# A nanobody against a Flavobacteriales arginyl-tRNA synthetase

This site posed a problem of mixed chemistry: nonpolar side chains on its strands and helix lay among acidic, basic and amide groups, so a binder had to cover greasy surface without stranding charges. The target was arginyl-tRNA synthetase from Flavobacteriales, possibly a single domain of it, and the binder was a 116-residue nanobody. All structures and binding effects were predicted rather than measured, and may be mistaken.

Target sequence: MIKNLSYNSKKINALLLELAGRPFSFIERLKLGGIGSNKLVIADASKEIVELLRLDNNVNYCNIEIRKNGLIIRFRSLLETYGLIIPYYKLIIYKGESNIYSLYKDTSYIKFFVDNKSTSLFMKKIIRLKTDYLNKTGLN

Starting nanobody: EVQLQASGGGLVQAGGSLRLSCAASRSTVSPFFMGWYRQAPGKQRELVASIVYNGYTNYPDSVKGRFAISRDNAENTVYLQMNSLKPEDTAVYYCNTRYGGDKQFWGQGTQVTVSS

Predicted starting complex, target first:
Amino acid sequence: MIKNLSYNSKKINALLLELAGRPFSFIERLKLGGIGSNKLVIADASKEIVELLRLDNNVNYCNIEIRKNGLIIRFRSLLETYGLIIPYYKLIIYKGESNIYSLYKDTSYIKFFVDNKSTSLFMKKIIRLKTDYLNKTGLN
Amino acid sequence: EVQLQASGGGLVQAGGSLRLSCAASRSTVSPFFMGWYRQAPGKQRELVASIVYNGYTNYPDSVKGRFAISRDNAENTVYLQMNSLKPEDTAVYYCNTRYGGDKQFWGQGTQVTVSS
Repeated sequence: MIKNLSYNSKKINALLLELAGRPFSFIERLKLGGIGSNKLVIADASKEIVELLRLDNNVNYCNIEIRKNGLIIRFRSLLETYGLIIPYYKLIIYKGESNIYSLYKDTSYIKFFVDNKSTSLFMKKIIRLKTDYLNKTGLN
Repeated sequence: EVQLQASGGGLVQAGGSLRLSCAASRSTVSPFFMGWYRQAPGKQRELVASIVYNGYTNYPDSVKGRFAISRDNAENTVYLQMNSLKPEDTAVYYCNTRYGGDKQFWGQGTQVTVSS
């Protein structure tokens, strides 16, 4: 499910905390070596997302923020920011076609190009955070 | 339902060039993703060129610098220029389009044969 994140509300903030958890602390961010991806070029996405992306005439980018219990994929459509919020227990990661990764939450997904080392390392960080989360919560 | 017509294959000697075309019909909007895949006998299908709605292109290392994808949105056609062809490029080439979502549309394919 895609959420419009352009306008803060108590409901949106509560949803982010529920699904992705709290933001990492300053010390945690230092240990992680950063908590946000570079701009990622979107290669494909689920229908609802593509319909929003077609409204822009420029290259469609997204960014990924990691949190304790999940991640947030943000992209723009016109003047507004949208997010796909994915808890780690629902996150499915495919490394598919040549330099393309896909992140799924149920039927919603974003595919993007991973064409440099920094982004490749960030994807490995996501995989490790998902694994650590599932181990800590006992989802054996 | 979108229909794709791929053409331009044939027999060519190593070092030669071919230009593949893929025309889409029964669609009033441009696809979000357009790609060329190839499949040699006994091998898995692989993506060799892609272009997204706003013009970003991507290639695997095996063809980078030799293949170039382009599109004509007015004609709903995507092209693959293949230069410096090698025998390893021998395969059936398929065009693919996506409009968002999991459903993909495929052309029937066009044979490319590169003789040594």

Numbering ran sequentially along each chain, not by an antibody scheme. Every replacement was in the binder and was made on the running best.

## CDR3 and CDR1 near the target helix

Predicted binding with G100R worsened sharply. The binder's CDR3 Gly100 had only grazed target Asp44, Ala45, Lys47, Val50 and Tyr109, and the mutant gave no reliable complex. Arginine probably found too little room there, and its charge may have clashed with target Lys47.

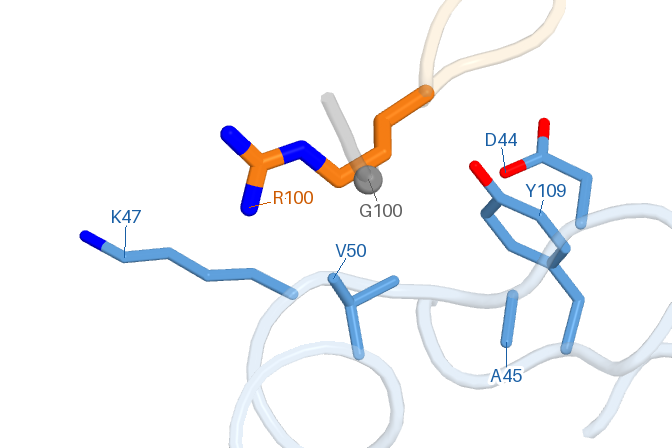
G100R beside target Asp44, Ala45, Lys47, Val50 and Tyr109, with the old side chain gray, the new one orange and target residues blue. Each close-up shows one of several predicted models, with close polar atoms joined by dashes; the text goes by what most predictions agree on, which may be fewer bonds.

F32G, compared with the running best, was predicted to reduce affinity greatly. In CDR1, Phe32 had rested against target Ile42, Ala43, Asp44, Val50 and Leu53. With glycine, no convincing binding mode emerged, presumably because this largely nonpolar patch was left unfilled.

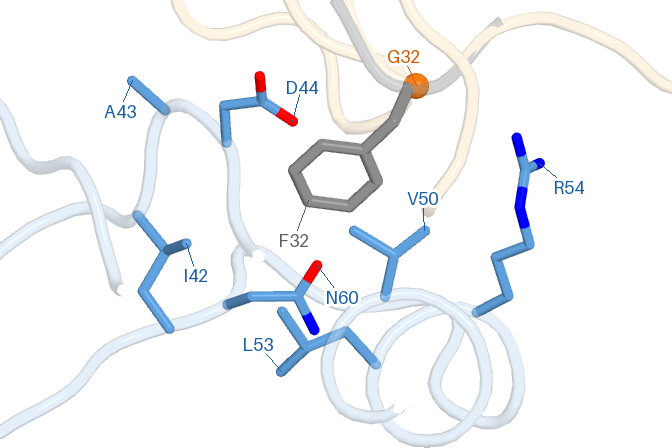
F32G, overlaid on the earlier pose, with target Ile42, Ala43, Asp44, Val50 and Leu53.

## CDR2 beside target Phe113

The predicted effect of N58F was stronger binding. The binder's CDR2 Asn58 had touched only target Phe113, whereas phenylalanine also reached Asn99 and Asp115. A broad ring plausibly covered this surface better than a small amide. The mutant became the running best.

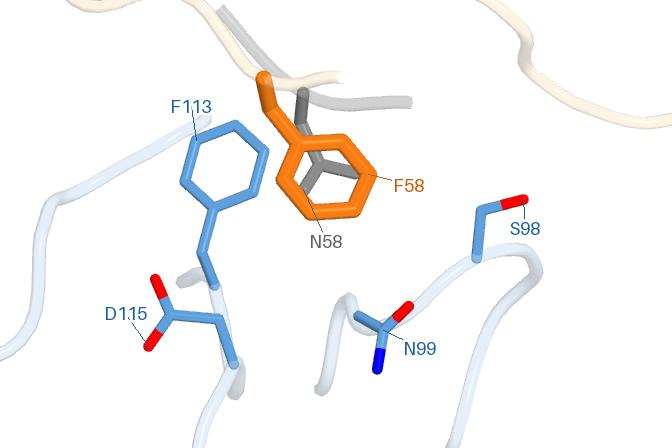
N58F with target Ser98, Asn99, Phe113 and Asp115.

Per the model, F58V probably impaired recognition severely. No dependable complex remained to compare with the ring's contacts. Short, branched valine may have been unable to span target Asn99, Phe113 and Asp115.

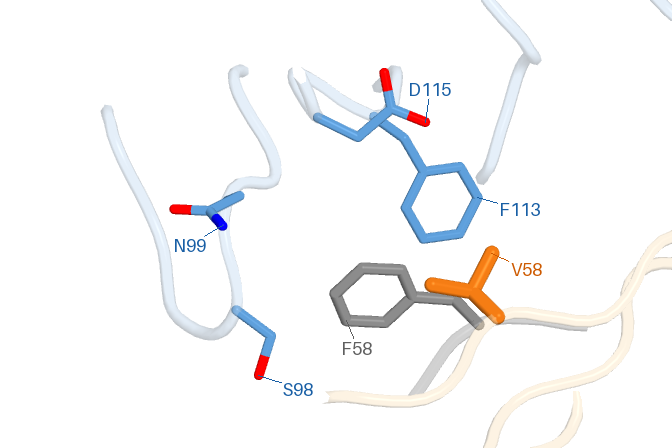
F58V with target Ser98, Asn99, Phe113 and Asp115.

The F58L variant was predicted to engage the target far less strongly than the running best did. Leucine likewise gave no trustworthy placement, so hydrophobicity alone seemed insufficient. Since even asparagine had supported a complex, the surface by target Phe113 may have preferred a flat group, ring or amide, to a branched aliphatic one.

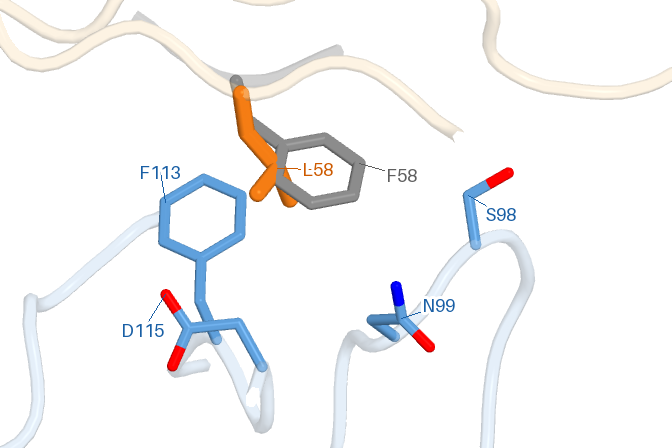
F58L with target Ser98, Asn99, Phe113 and Asp115.

## CDR1 at target Arg54

With V29E, the binder might well bind more avidly, the prediction suggested. Both valine and glutamate at this CDR1 position merely brushed target Arg54, so direct contact did not explain the gain, though attraction between opposite charges was plausible. Elsewhere, binder Tyr37 regained a hydrogen bond, and binder Arg98 a salt bridge, to target Glu97. Glu29 was carried forward.

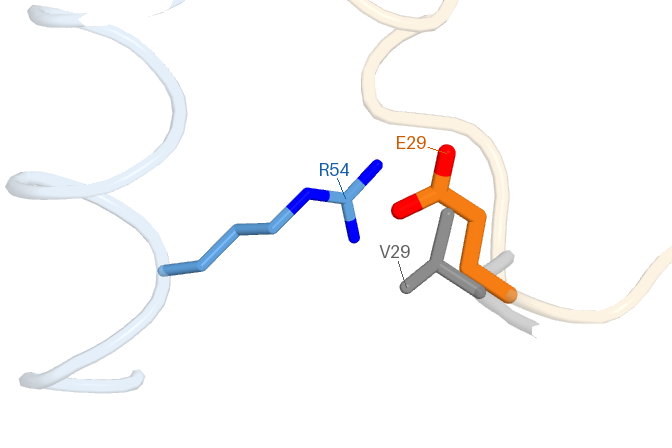
V29E beside target Arg54.

## The aromatic contacts of CDR2 and CDR1

Computed binding with F58Y worsened. Tyrosine kept the packing against target Phe113 and Asp115 and hydrogen-bonded to Asn99, but binder Asn54 lost contact with target Val59. The new bond perhaps failed to repay the cost of stripping water from a hydroxyl and accommodating it.

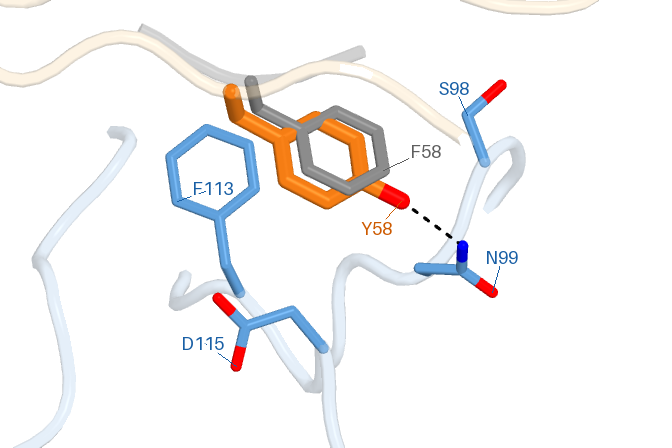
F58Y with target Ser98, Asn99, Phe113 and Asp115.

F32W, compared with the running best, was predicted to reduce affinity greatly. Tryptophan hydrogen-bonded to the backbone of target Ala43 and still met Val50 and Leu53, but traded packing on Ile42, Ala43 and Asp44 for Arg54 and Asn60. Binder Val52, Asn54 and Tyr56 lost contacts with target Phe113, Val59 and Asp115, respectively. Together with the glycine result, this suggested a space fitted to phenylalanine, where a larger ring disturbed CDR2.

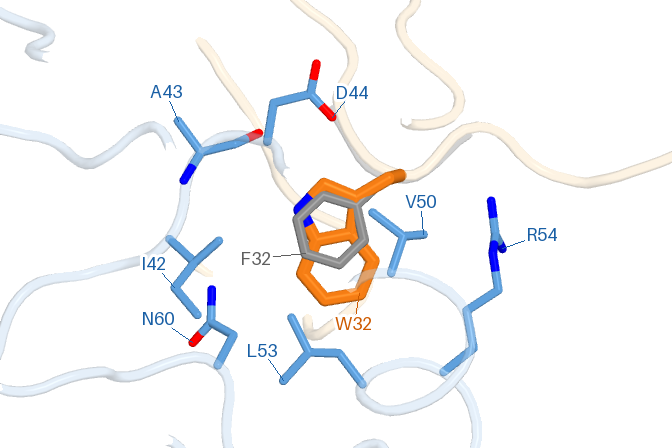
F32W with target Ile42, Ala43, Val50, Leu53, Arg54 and Asn60.

## Across the three loops

The expected effect of E29V, V52T and F58N together was weaker binding. Binder Val29 still grazed target Arg54, and CDR2 Thr52 touched target Phe113 as valine had. Binder Asn58 kept Phe113 but gave up target Asn99 and Asp115, while binder Phe32 lost target Ile42. Undoing two earlier gains could account for the decline, and threonine's share remained unknown.

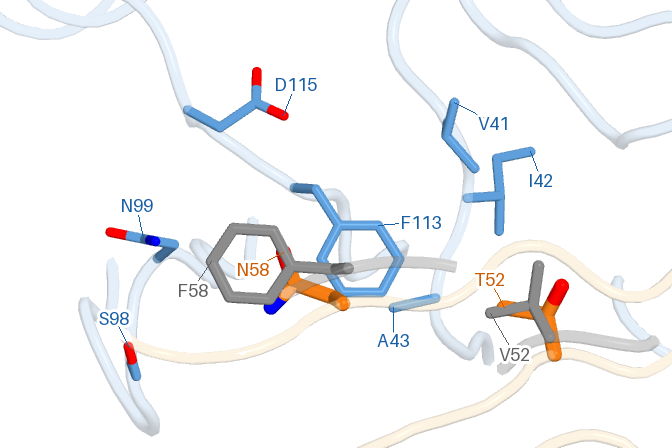
F58N and V52T with target Val41, Ile42, Ala43, Asn99, Phe113 and Asp115.

Per the model, V52D, Y53E and R98H combined probably impaired recognition severely. In CDR2, Val52 had lain against target Phe113 and Tyr53 against target Arg54. CDR3 Arg98 had touched target Asp44 and paired with Glu97, close to the like-charged Lys111. The mutant yielded no credible complex. A carboxylate against a ring and a lost salt bridge were both plausible causes, but no replacement could be blamed alone.

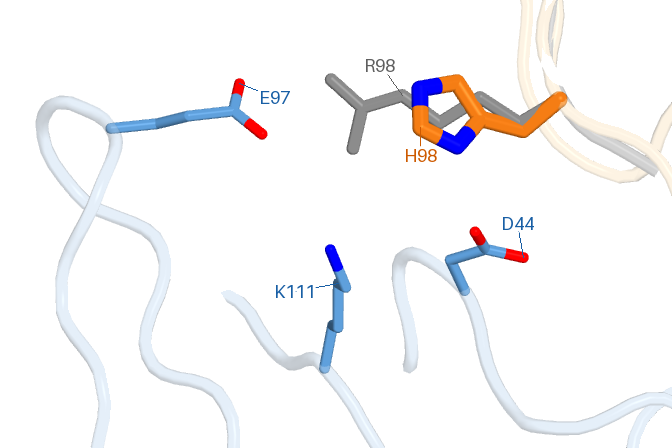
R98H, overlaid on the earlier pose, with target Asp44, Glu97 and Lys111.

The P31D variant was predicted to engage the target less strongly than the running best did. Like proline, aspartate at this CDR1 position scarcely reached target Arg54. Binder Tyr56 lost its hydrogen bond to target Asp115, though other contacts appeared, including one between binder Val52 and target Ala43. The contacts gave no clear explanation; proline may have helped hold the loop's shape.

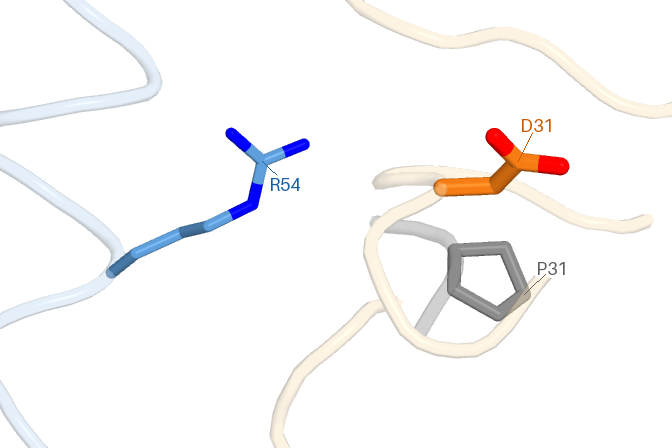
P31D beside target Arg54.

With F33L, V52T and Y53L, the binder might well bind more avidly, by this prediction. CDR1 Leu33 kept target Ala43 but released Phe113, binder Thr52 only skimmed target Val41, Ile42 and Phe113, and binder Leu53 took over tyrosine's contact with target Arg54. Binder Ser50 now met target Phe113, binder Glu29 packed against target Arg54 and formed a salt bridge with it, and binder Arg98 no longer sat near target Lys111. Smaller side chains may have let the loops settle better. All three replacements were carried forward, none with individual credit.

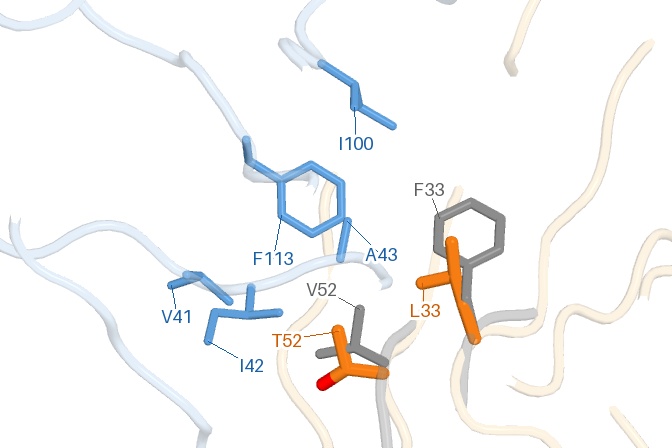
F33L and V52T with target Val41, Ile42, Ala43, Ile100 and Phe113.

## CDR2 near target residues 97 to 100

Predicted binding with S50R worsened. Serine at this CDR2 position had simply touched target Phe113. Arginine kept that contact and added a salt bridge to target Glu97, a hydrogen bond to the Ser98 backbone and packing on Ile100. However, binder Leu33 lost target Ala43, binder Phe58 lost target Asp115, and binder Arg98 again approached target Lys111. The long side chain seemed to make its contacts at its neighbors' expense.

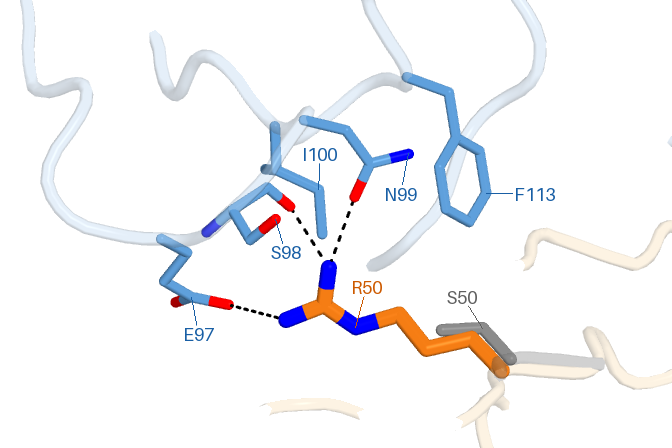
S50R with target Glu97, Ser98, Asn99, Ile100 and Phe113.

F58N, compared with the running best, was predicted to reduce affinity. Asparagine retained target Phe113 and hydrogen-bonded to the Ser98 backbone, but surrendered Asn99 and Asp115. Binder Phe32 also lost target Ile42, binder Ser50 lost target Phe113, and binder Arg98 lost its salt bridge to target Asp44. This isolated reversal supported the value of the ring.

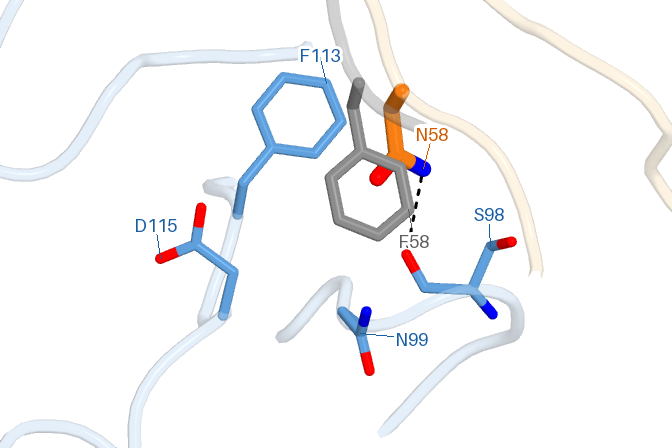
F58N with target Ser98, Asn99, Phe113 and Asp115.

## CDR3 and the flanking loop contacts

The predicted effect of G100K was much weaker binding. Binder Gly100 had by now formed a backbone hydrogen bond to target Asp44, and with lysine the complex could not be placed reliably. As with arginine, bulk, positive charge or the loss of glycine's backbone freedom could have been responsible.

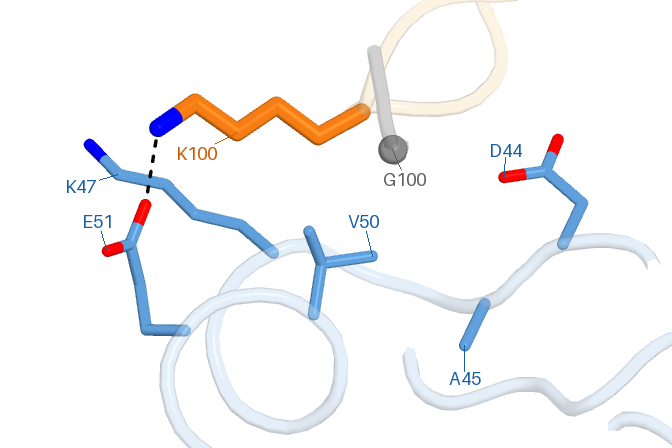
G100K with target Asp44, Ala45, Lys47, Val50 and Glu51.

Per the model, E29V, F58N and Q104E together probably impaired recognition. Binder Val29 touched target Arg54 but could not form the salt bridge, and binder Asn58 again met only target Phe113. CDR3 position 104 made no lasting contact as either glutamine or glutamate. The two reversions were the likelier causes, although their effects were not separated.

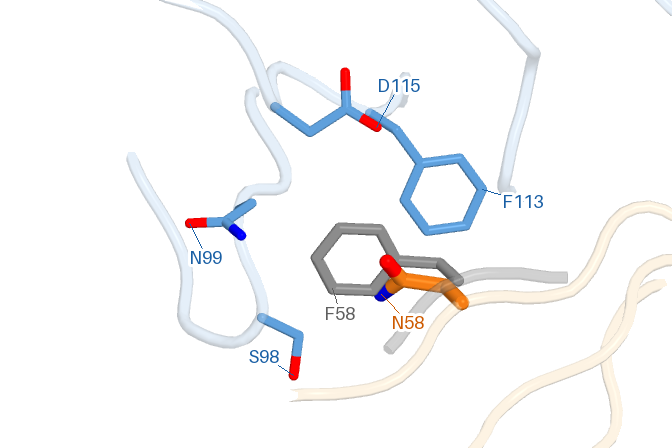
F58N with target Ser98, Asn99, Phe113 and Asp115.

The L33F variant was predicted to engage the target about as strongly as the running best did. Phenylalanine kept target Ala43 and regained Phe113, while binder Ser50 lost Phe113 and binder Arg98 lost its salt bridge to target Asp44. Gains and losses appeared to balance, suggesting that the earlier triple replacement owed little to Leu33 itself. Leucine was retained.

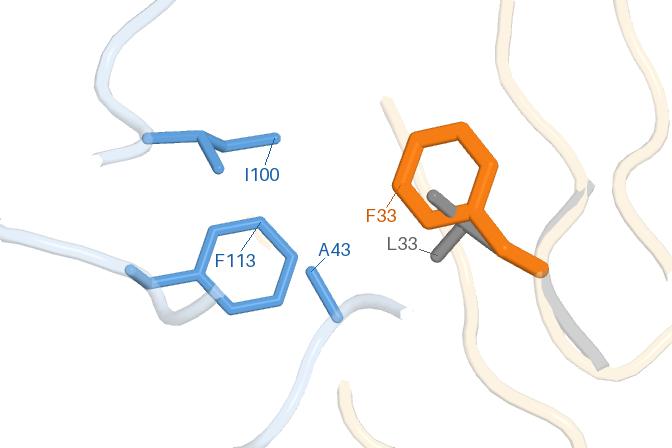
L33F with target Ala43, Ile100 and Phe113.

## The whole interface

The best design overall carried V29E, F33L, V52T, Y53L and N58F. It was predicted to bind far better than the starting nanobody, with a confidently modelled interface.

Final nanobody: EVQLQASGGGLVQAGGSLRLSCAASRSTESPFLMGWYRQAPGKQRELVASITLNGYTFYPDSVKGRFAISRDNAENTVYLQMNSLKPEDTAVYYCNTRYGGDKQFWGQGTQVTVSS

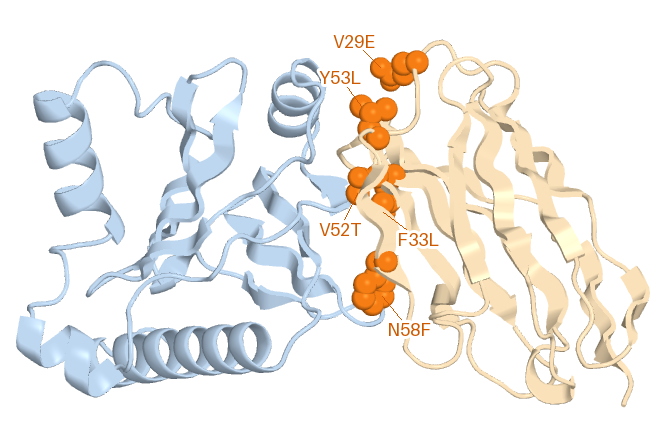
The final complex, with the target pale blue, the binder pale orange and side chains that differ from the start as orange spheres.

The predictions favored phenylalanine at two binder positions: 32, on the patch around target Ile42, Val50 and Leu53, and 58, across target Asn99, Phe113 and Asp115. They also favored glutamate at binder 29, facing target Arg54, serine over arginine at 50, proline over aspartate at 31, and glycine at 100. Position 33 accepted leucine or phenylalanine, while Thr52 and Leu53 were supported only as part of a combination.

Other modelled contacts were not tested singly. Binder Arg98 bridged target Asp44 and Glu97, binder Tyr56 covered target Val41, Val59 and Phe113 and hydrogen-bonded to Asp115, and the backbone of binder Gly101 bonded to target Ala45 and Tyr109.

The predictions argued against long cationic side chains at binder 100, glycine or tryptophan at 32, and branched aliphatic residues at 58. They also disfavored new polar bonds that came at the cost of neighboring contacts.